A tryptophan with a tyrosine right beside it is the most distinctive feature of this site, which lies on a glycoside hydrolase family 19 protein from Acinetobacter. Enzymes of this family are best known for breaking down chitin. The sequence used here may be one domain of the protein.

Target sequence: MIFARGLLITMEQMQKMWPGVTLAKMQPIMDELNANLEAYQLNTRLRQSHFFAQVFGEIGAKFSLREDISNYTANNLIALSSYYKARPEEAKIDAKVSPREQKVKSITNKWYMDKNRPKHLALGNIKDGDGYKFLGRGLKQTTGRYNYSVLTTMYPKIWSDDGKIDFTETPELLEQPKYASRSAIVFWLDKSLYTVADSGATDTVVDKITKVINQYAPNKKERKAYFKKARNIFI

The binder was a minibinder of 81 residues.

Starting design: MSFSLQDLADGVAEYKDEGMTPLEIAQVVAKADDDDGSSALERVRLAAEVLPEDGDDELLEEIADADDVDEILEVLRRAEE

Predicted structure:
Amino acid sequence: MIFARGLLITMEQMQKMWPGVTLAKMQPIMDELNANLEAYQLNTRLRQSHFFAQVFGEIGAKFSLREDISNYTANNLIALSSYYKARPEEAKIDAKVSPREQKVKSITNKWYMDKNRPKHLALGNIKDGDGYKFLGRGLKQTTGRYNYSVLTTMYPKIWSDDGKIDFTETPELLEQPKYASRSAIVFWLDKSLYTVADSGATDTVVDKITKVINQYAPNKKERKAYFKKARNIFI
Amino acid sequence: MSFSLQDLADGVAEYKDEGMTPLEIAQVVAKADDDDGSSALERVRLAAEVLPEDGDDELLEEIADADDVDEILEVLRRAEE
Repeated sequence: MIFARGLLITMEQMQKMWPGVTLAKMQPIMDELNANLEAYQLNTRLRQSHFFAQVFGEIGAKFSLREDISNYTANNLIALSSYYKARPEEAKIDAKVSPREQKVKSITNKWYMDKNRPKHLALGNIKDGDGYKFLGRGLKQTTGRYNYSVLTTMYPKIWSDDGKIDFTETPELLEQPKYASRSAIVFWLDKSLYTVADSGATDTVVDKITKVINQYAPNKKERKAYFKKARNIFI
Repeated sequence: MSFSLQDLADGVAEYKDEGMTPLEIAQVVAKADDDDGSSALERVRLAAEVLPEDGDDELLEEIADADDVDEILEVLRRAEE
């Protein structure tokens, strides 16, 4: 058993990666990861650099643990959604719904429902209310009923003592630091991304990892820059 | 708050499935309203970067170097000629 204090993720490193994000928001996530660096295959600086570059690409500079579309205007809905592009008067109505959480609920229970999406973009959101219920959450932005159900199946294989959780019944747990972290770790371990990370500190390796996470990620170029930044931080 | 990158990626994919050209998709995305941390230039650049097939590095460099939306649209117009 090797415990190397030089491999611990520090708050200084996290603040360099996410400047302007509070210590209170990041500390519980750091604690979860640092307690399990070997088991989570985050036990080299190269692995940590790849992991955090991809997390940055998923949750952005504000360290957002749940997606939030509450500021979308009718024009945003029409521009980003074929559902609303075909229904511009409905977009105007839905963009004005208040309070903001009810607006998010109204929009996502239309736009994110499988009946309103092409089959290849289906999320498994087939029951009324699923669009809002299964918003993107956690460090990997787990989205949709299907992915929450995959998480539920995979979780007890890693955490048998804590493995009786049905994330399709309590999806909001993924906003809590422990489960926000573990939802990303499930994916990292299941896809053996740590072995891909071991193959090098190159743009090609970053692209391989990005394709596994989301082959249609619009920020592929940015994730390579995030990795170069992370290599200077996690030393 | 900026737009969701996944919403943008999904929207672009839907519009490709409907048969819209890269230029048409970029024009639709450009009409969204700006918000905190999001400008029309950023949205259009990100949308345009996922539209070319892998390996069109010259087109992607022109898009990345553009200073405004109209330049990106002009790059896309030329690519369709």

The aromatic pair is the target's Trp111 and Tyr112. Around it lie Tyr72, an acidic residue at Glu67, a basic one at Arg117, a loop through Pro218 and a lysine-rich helix from Lys220 to Lys224. The binder's first helix covered most of this. Its Asp7 hydrogen-bonded to Tyr72 and Tyr112, its Asp10 formed a salt bridge with Arg117, and its Leu5 packed on Pro218 and Asn219. Further along, the loop residue Asp33 held Thr73 and Asn75, while helix 3 and helix 4 approached the lysines.

Everything below was computed: a structure prediction model supplied the poses and scored the interfaces, and no assay was run.

## Trial 1: Glu49Asn

The variant carried one mutation, Glu49Asn in helix 3, and ranked level with the starting design, which stayed the current lead. Glu49 had sat close to the target's Glu222, two like charges with no compensating bond. Asn49 removed that charge, and its side chain hydrogen-bonded to the backbone of Pro218. Perhaps neither contact carried much weight in the predicted interface.

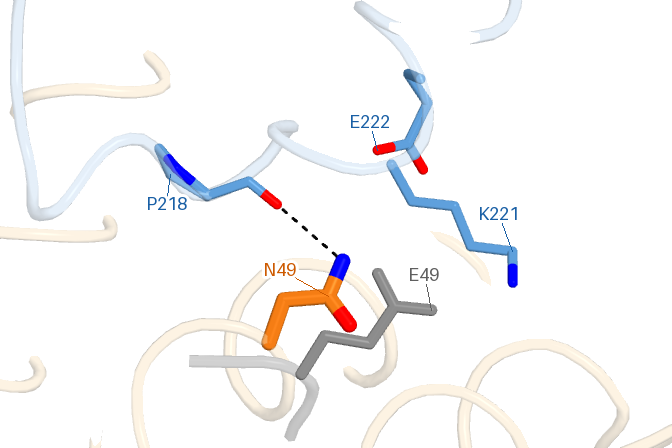
Close-up of Glu49Asn near the target's Pro218, Lys221 and Glu222, with the old side chain in gray, the new one in orange and the target's residues in blue. Throughout, dashed lines are the polar contacts of just the one model drawn; the text follows the consensus of the predictions, so the two can differ.

## Trial 2: Phe3Leu, Ser4Val, Asp10Glu and Leu46Ile

These four mutations together ranked lower than the current lead, which was kept. Leu3 packed on Glu67, Asp68 and Ile69, where Phe3 had only brushed Tyr72. Val4 kept the backbone hydrogen bond to Tyr72 and added packing on Tyr72 and Leu80. Glu10 kept the salt bridge with Arg117, and Ile46 packed on Pro218. The losses were elsewhere: Leu5 left Asn219, Gln6 lost its hydrogen bond to Asn214, and Asp7 no longer packed on Tyr112. Those losses may have outweighed the gains, but no single mutation can be blamed.

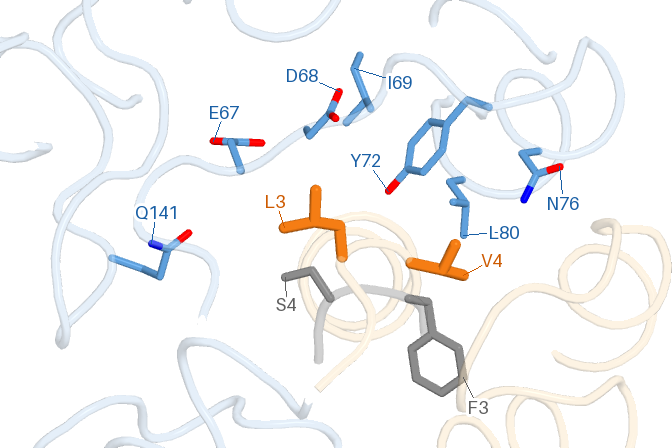
Close-up of Phe3Leu and Ser4Val near the target's Glu67, Ile69, Tyr72 and Leu80, with the old binder laid onto the new pose.

## Trial 3: Met1Ser, Asp7Phe, Val28Met and Asp33His

The calculation strongly disfavored this variant, and the current lead stood. The model gave no pose it could trust, so only the old contacts can be discussed. Met1 had no steady contact, and Val28 packed on Ala79. Asp7 had bonded to Tyr72 and Tyr112, and Asp33 to Thr73 and Asn75. Phenylalanine cannot form side-chain hydrogen bonds, which may have hurt at position 7, though the four changes cannot be separated.

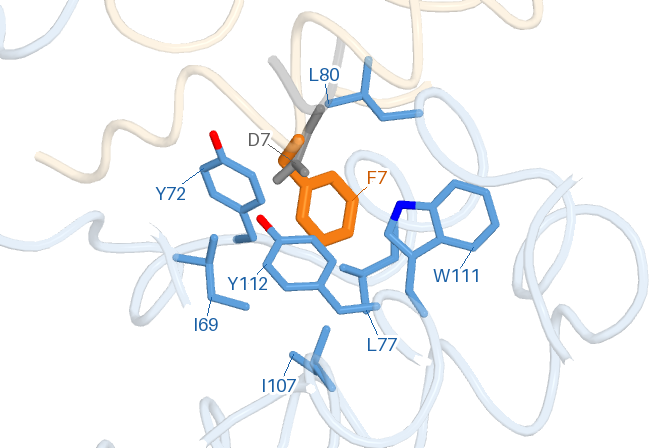
Close-up of Asp7Phe near the target's Tyr72, Trp111 and Tyr112.

## Trial 4: Leu5Trp, Gly11Tyr, Asp33Ser and Val50Phe

This set also ranked far lower than the current lead, which did not change. Again there was no reliable pose. Leu5 and Val50 had both packed on Pro218, Gly11 had made only slight contact with Leu80, and Asp33 had held Thr73 and Asn75. Three of the four new side chains were much larger than the old ones, so crowding is a plausible cause, but the loss of Asp33 is another.

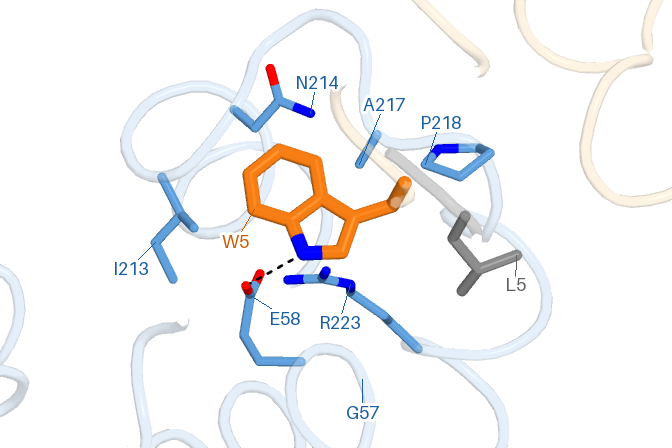
Close-up of Leu5Trp near the target's Gly57, Asn214, Ala217 and Pro218.

## Trial 5: Asp7Tyr and Asp33Asn

With two mutations, the variant fell far below the current lead, which was retained. No dependable placement came out of the model. Tyr7 brought back a polar group that phenylalanine lacks, and Asn33 was almost the same size as the aspartate it replaced. Both changes removed a negative charge, at positions where the acid had bonded to Tyr72 and Tyr112 or to Thr73 and Asn75. That shared loss may matter, but the pair was never split.

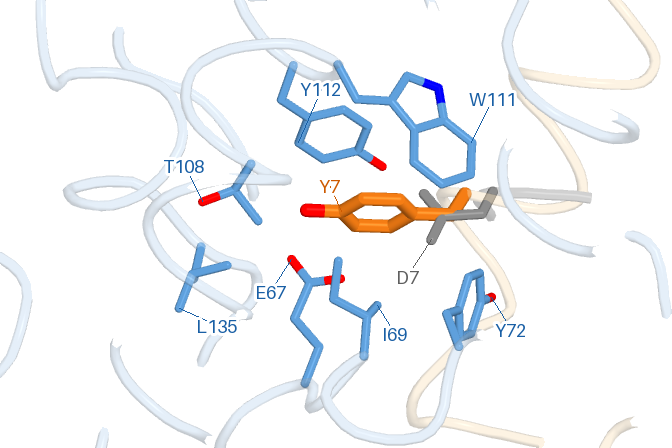
Close-up of Asp7Tyr near the target's Glu67, Tyr72, Trp111 and Tyr112.

## Trial 6: Phe3Tyr, Ala32Ser, Asp33Glu and Leu46Glu

The four mutations were heavily disfavored by the calculation, and the current lead remained in place. Here too the pose was untrustworthy. Ala32 had packed on Asn76, while Phe3 and Leu46 had made only light contact, with Tyr72 and with Pro218 and Glu222. Glu33 kept the negative charge but was longer than Asp33, so charge alone may not be enough at that position. Leu46Glu, which put an acid near Glu222, could equally have contributed.

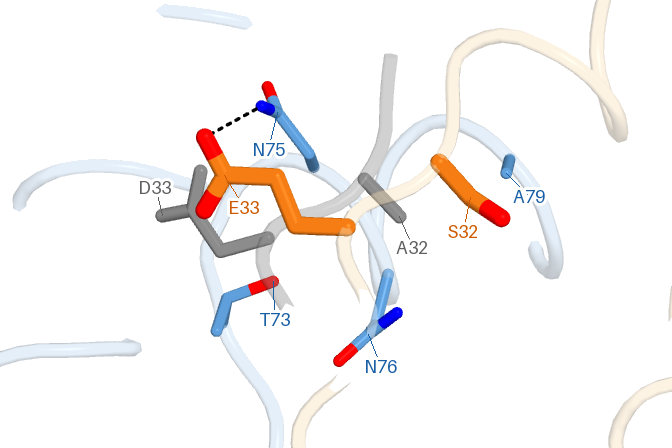
Close-up of Asp33Glu and Ala32Ser near the target's Thr73, Asn75 and Asn76.

## Trial 7: Gln6Arg

This single mutation in helix 1 ranked higher, and the variant became the current lead. Gln6 had hydrogen-bonded to Asn214. Arg6 formed a salt bridge with Glu67 and packed on Thr143, although it also sat near the like charge of Arg117. Pairing a basic side chain with the target's acid probably explains the gain. Asp10 also now packed on Leu121, and Glu49 on Pro218.

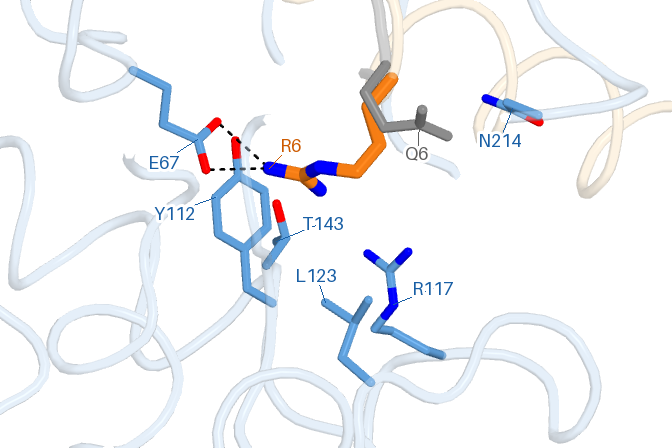
Close-up of Gln6Arg near the target's Glu67, Arg117, Thr143 and Asn214.

## Trial 8: Arg6Tyr

Replacing the new arginine with tyrosine ranked lower, so Arg6 was kept in the current lead. Tyr6 hydrogen-bonded to Glu58 and packed on it, but the salt bridge with Glu67 and the packing on Thr143 were gone. Glu49 also lost its packing on Pro218. A neutral ring cannot replace the charge pairing, which is the likeliest reason for the drop.

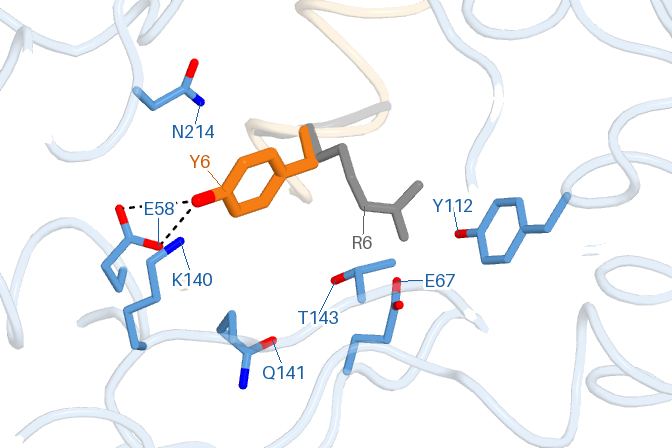
Close-up of Arg6Tyr near the target's Glu58, Glu67 and Thr143.

## Trial 9: Ser4Tyr

Ser4Tyr, in the loop before helix 1, came out about even with the current lead, which was not replaced. Ser4 had used its backbone to hydrogen-bond to Tyr72. Tyr4 gave that up and packed on Tyr72 and Leu80 instead. Ser2 gained contacts with Glu58, while Arg6 lost its packing on Thr143. Gains and losses may simply have balanced.

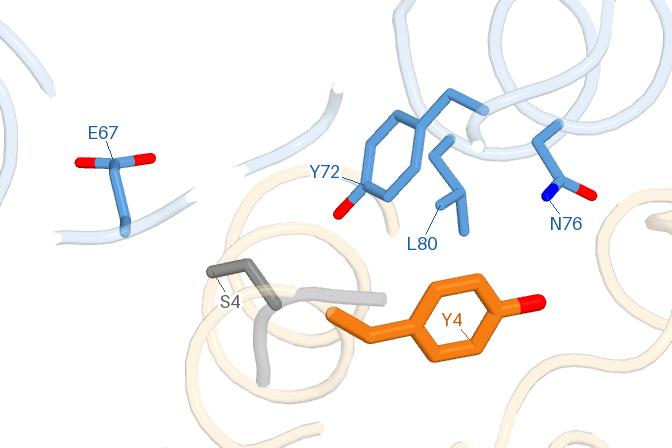
Close-up of Ser4Tyr near the target's Glu67, Tyr72, Asn76 and Leu80.

## Trial 10: Met20Asp

One mutation, in the loop after helix 1, sent the ranking far down, and the current lead was unchanged. Met20 had no steady contact with the target, so the interface does not explain the result, and the model offered no credible pose to examine. Swapping a greasy side chain for a charged one may have disturbed the binder's own fold, but that is a guess.

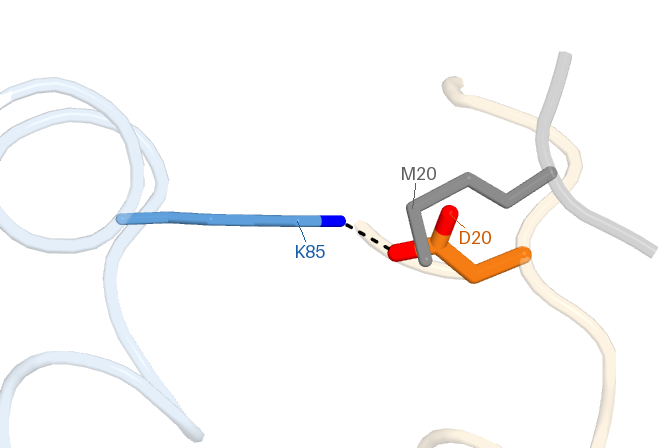
Close-up of Met20Asp near the target's Lys85.

## Trial 11: Phe3Trp, Leu5Met, Glu14Pro and Ala32Lys

This four-mutation variant ranked far below the current lead, which carried on. The model could not settle on a pose. Phe3 had packed on Tyr72, Leu5 on Pro218 and Asn219, and Ala32 on Asn76. Glu14 had hydrogen-bonded to Ser82 and packed on Pro118 and Leu121. Proline tends to break helices, and position 14 is inside helix 1, so Glu14Pro is a reasonable suspect, though not an isolated one.

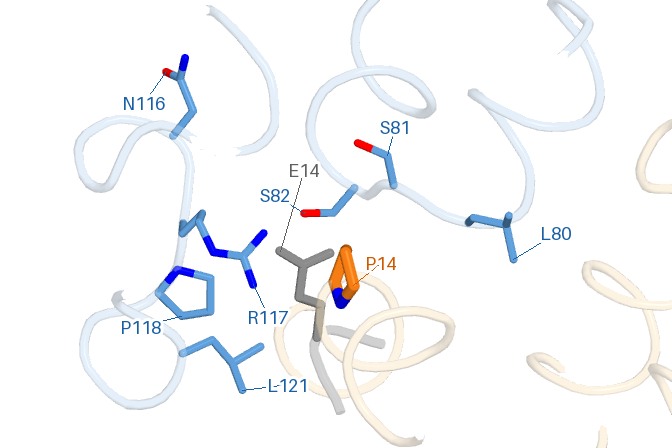
Close-up of Glu14Pro near the target's Ser82, Pro118 and Leu121, with the variant laid onto the earlier design's pose.

## Trial 12: Ala13Val and Ala64Asp

The pair was favored by the calculation and became the current lead. Ala13 had packed only on Leu121, whereas Val13 reached His120, Leu121 and Tyr216. In helix 4, Ala64 had made slight contact with Lys221, and Asp64 formed a salt bridge with it. Glu49 gained a backbone hydrogen bond to Lys220, while Glu14 lost one to the Ser82 side chain. More greasy surface and a matched charge both suit these surroundings, but the credit has to be shared.

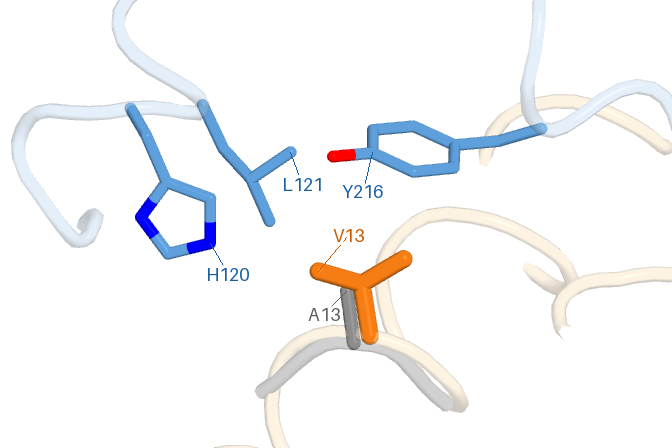
Close-up of Ala13Val near the target's His120, Leu121 and Tyr216.

## Trial 13: Asp10Glu and Asp35Thr

Together these ranked far lower, leaving the current lead as it was. Glu10 kept both the salt bridge with Arg117 and the packing on Leu121, and Thr35 made only faint contacts where Asp35 had made none. Val28 lost its packing on Lys85, and Val50 its backbone hydrogen bond to Lys220. These changes look too small to account for so large a drop, which remains unexplained.

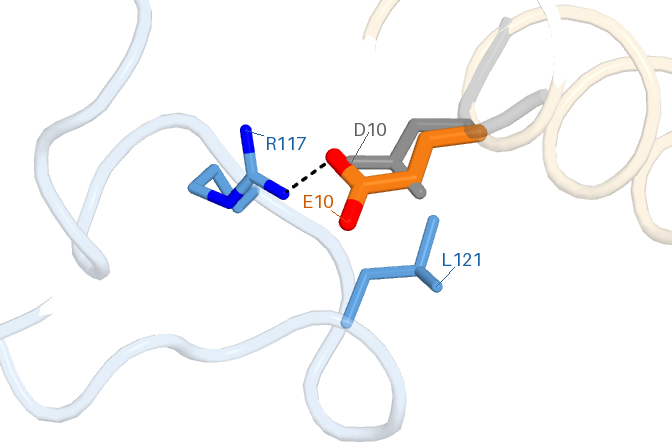
Close-up of Asp10Glu near the target's Arg117 and Leu121.

## Trial 14: Leu5Asn

On its own, Leu5Asn ranked lower, and the current lead kept its leucine. Asn5 hydrogen-bonded through its side chain to the backbone of Gly57 and still packed on Pro218, but it lost Asn219. Ala9 also came away from Pro218, and Val13 from His120. A polar side chain offers less greasy surface to the proline, which probably cost more than the new bond returned.

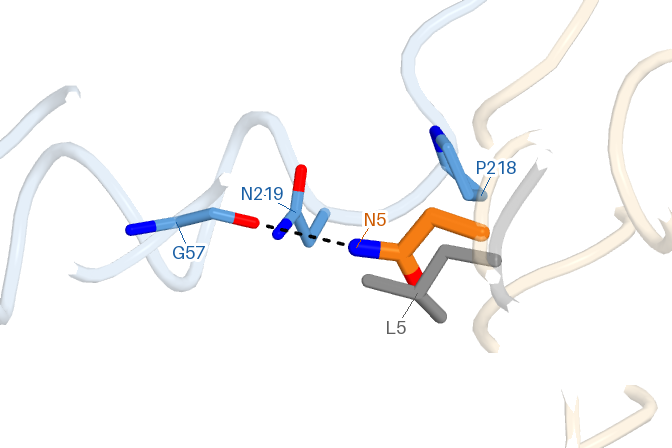
Close-up of Leu5Asn near the target's Gly57, Pro218 and Asn219.

## Trial 15: Asp10Trp, Tyr15Trp, Pro52Tyr and Asp64Glu

The four mutations ranked lower as a set, and the current lead held. Trp10 packed on Tyr112, Arg117, Leu121 and Leu123 but gave up the salt bridge with Arg117. Trp15 kept most of Tyr15's contacts around Ala79 and Lys85. Tyr52 found no steady contact, and Glu64 preserved the salt bridge with Lys221. Losing the charge pairing at Arg117 may have hurt, though the combination leaves this open.

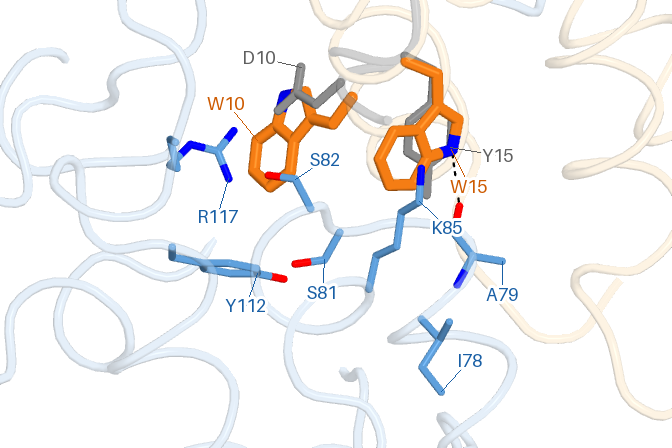
Close-up of Tyr15Trp and Asp10Trp near the target's Ala79, Ser82, Lys85, Tyr112 and Arg117.

## Trial 16: Val13Arg, Ala32Leu, Leu46Met and Asp54Pro

This variant ranked higher and took over as the current lead. Arg13 still packed on Leu121 and Tyr216 but left His120. Leu32 packed on Leu80 as well as Asn76, Met46 stayed on Pro218 while losing Asn219, and Pro54 packed on Gln215, where Asp54 had made no steady contact. The extra greasy contact from Leu32 and Pro54 is a likely help, but no mutation was tested alone.

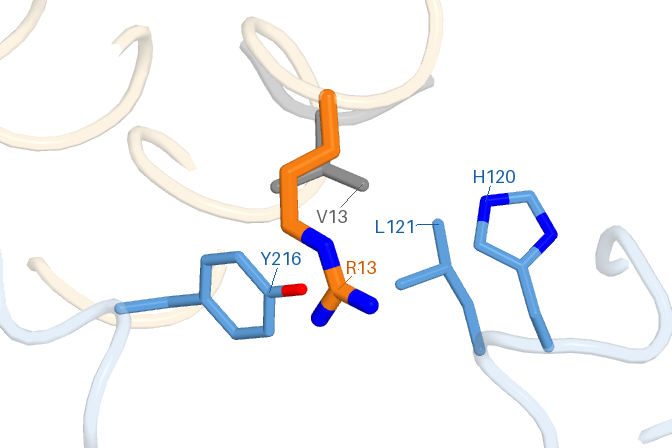
Close-up of Val13Arg near the target's His120, Leu121 and Tyr216.

## Final design

The last lead was the best of the series, and it ranked far higher than the starting design. It carried Gln6Arg, Ala13Arg, Ala32Leu, Leu46Met, Asp54Pro and Ala64Asp.

Final sequence: MSFSLRDLADGVREYKDEGMTPLEIAQVVAKLDDDDGSSALERVRMAAEVLPEPGDDELLEEIDDADDVDEILEVLRRAEE

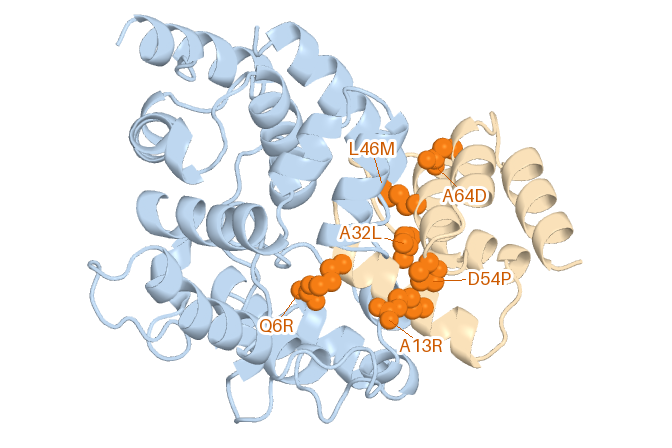
The whole final complex, with the target in pale blue, the binder in pale orange and the side chains that differ from the start shown as orange spheres.

## What this target wants from a binder

The predictions favor a first helix whose charges match the target's. Position 6 is the clearest case: arginine, facing Glu67, beat both glutamine and tyrosine in single-mutation tests. Asp10 pairs with Arg117, and no replacement there ranked higher, although glutamate kept the salt bridge and every test included other mutations. Asp7, between Tyr72 and Tyr112, is best left as a small acid; phenylalanine and tyrosine both appeared in variants that failed badly, always alongside a change at Asp33.

Asp33 itself deserves the same caution. Histidine, serine, asparagine and glutamate all coincided with a collapse in ranking, but never alone. Position 5 needs a greasy side chain of leucine's size against Pro218: asparagine was worse by itself, and tryptophan and methionine were in variants that did far worse.

Around the edges there is more freedom. Position 13 accepted valine and then arginine within improved sets, and leucine at 32, methionine at 46 and proline at 54 arrived together in another. An acid at 64 suits the lysine-rich helix, where the final pose pairs Asp64 with Lys224. Positions 4 and 49 tolerated single changes with little effect. What to avoid, as far as the predictions go, is a charge at Met20, even though it does not touch the target, and, less certainly, a proline within helix 1.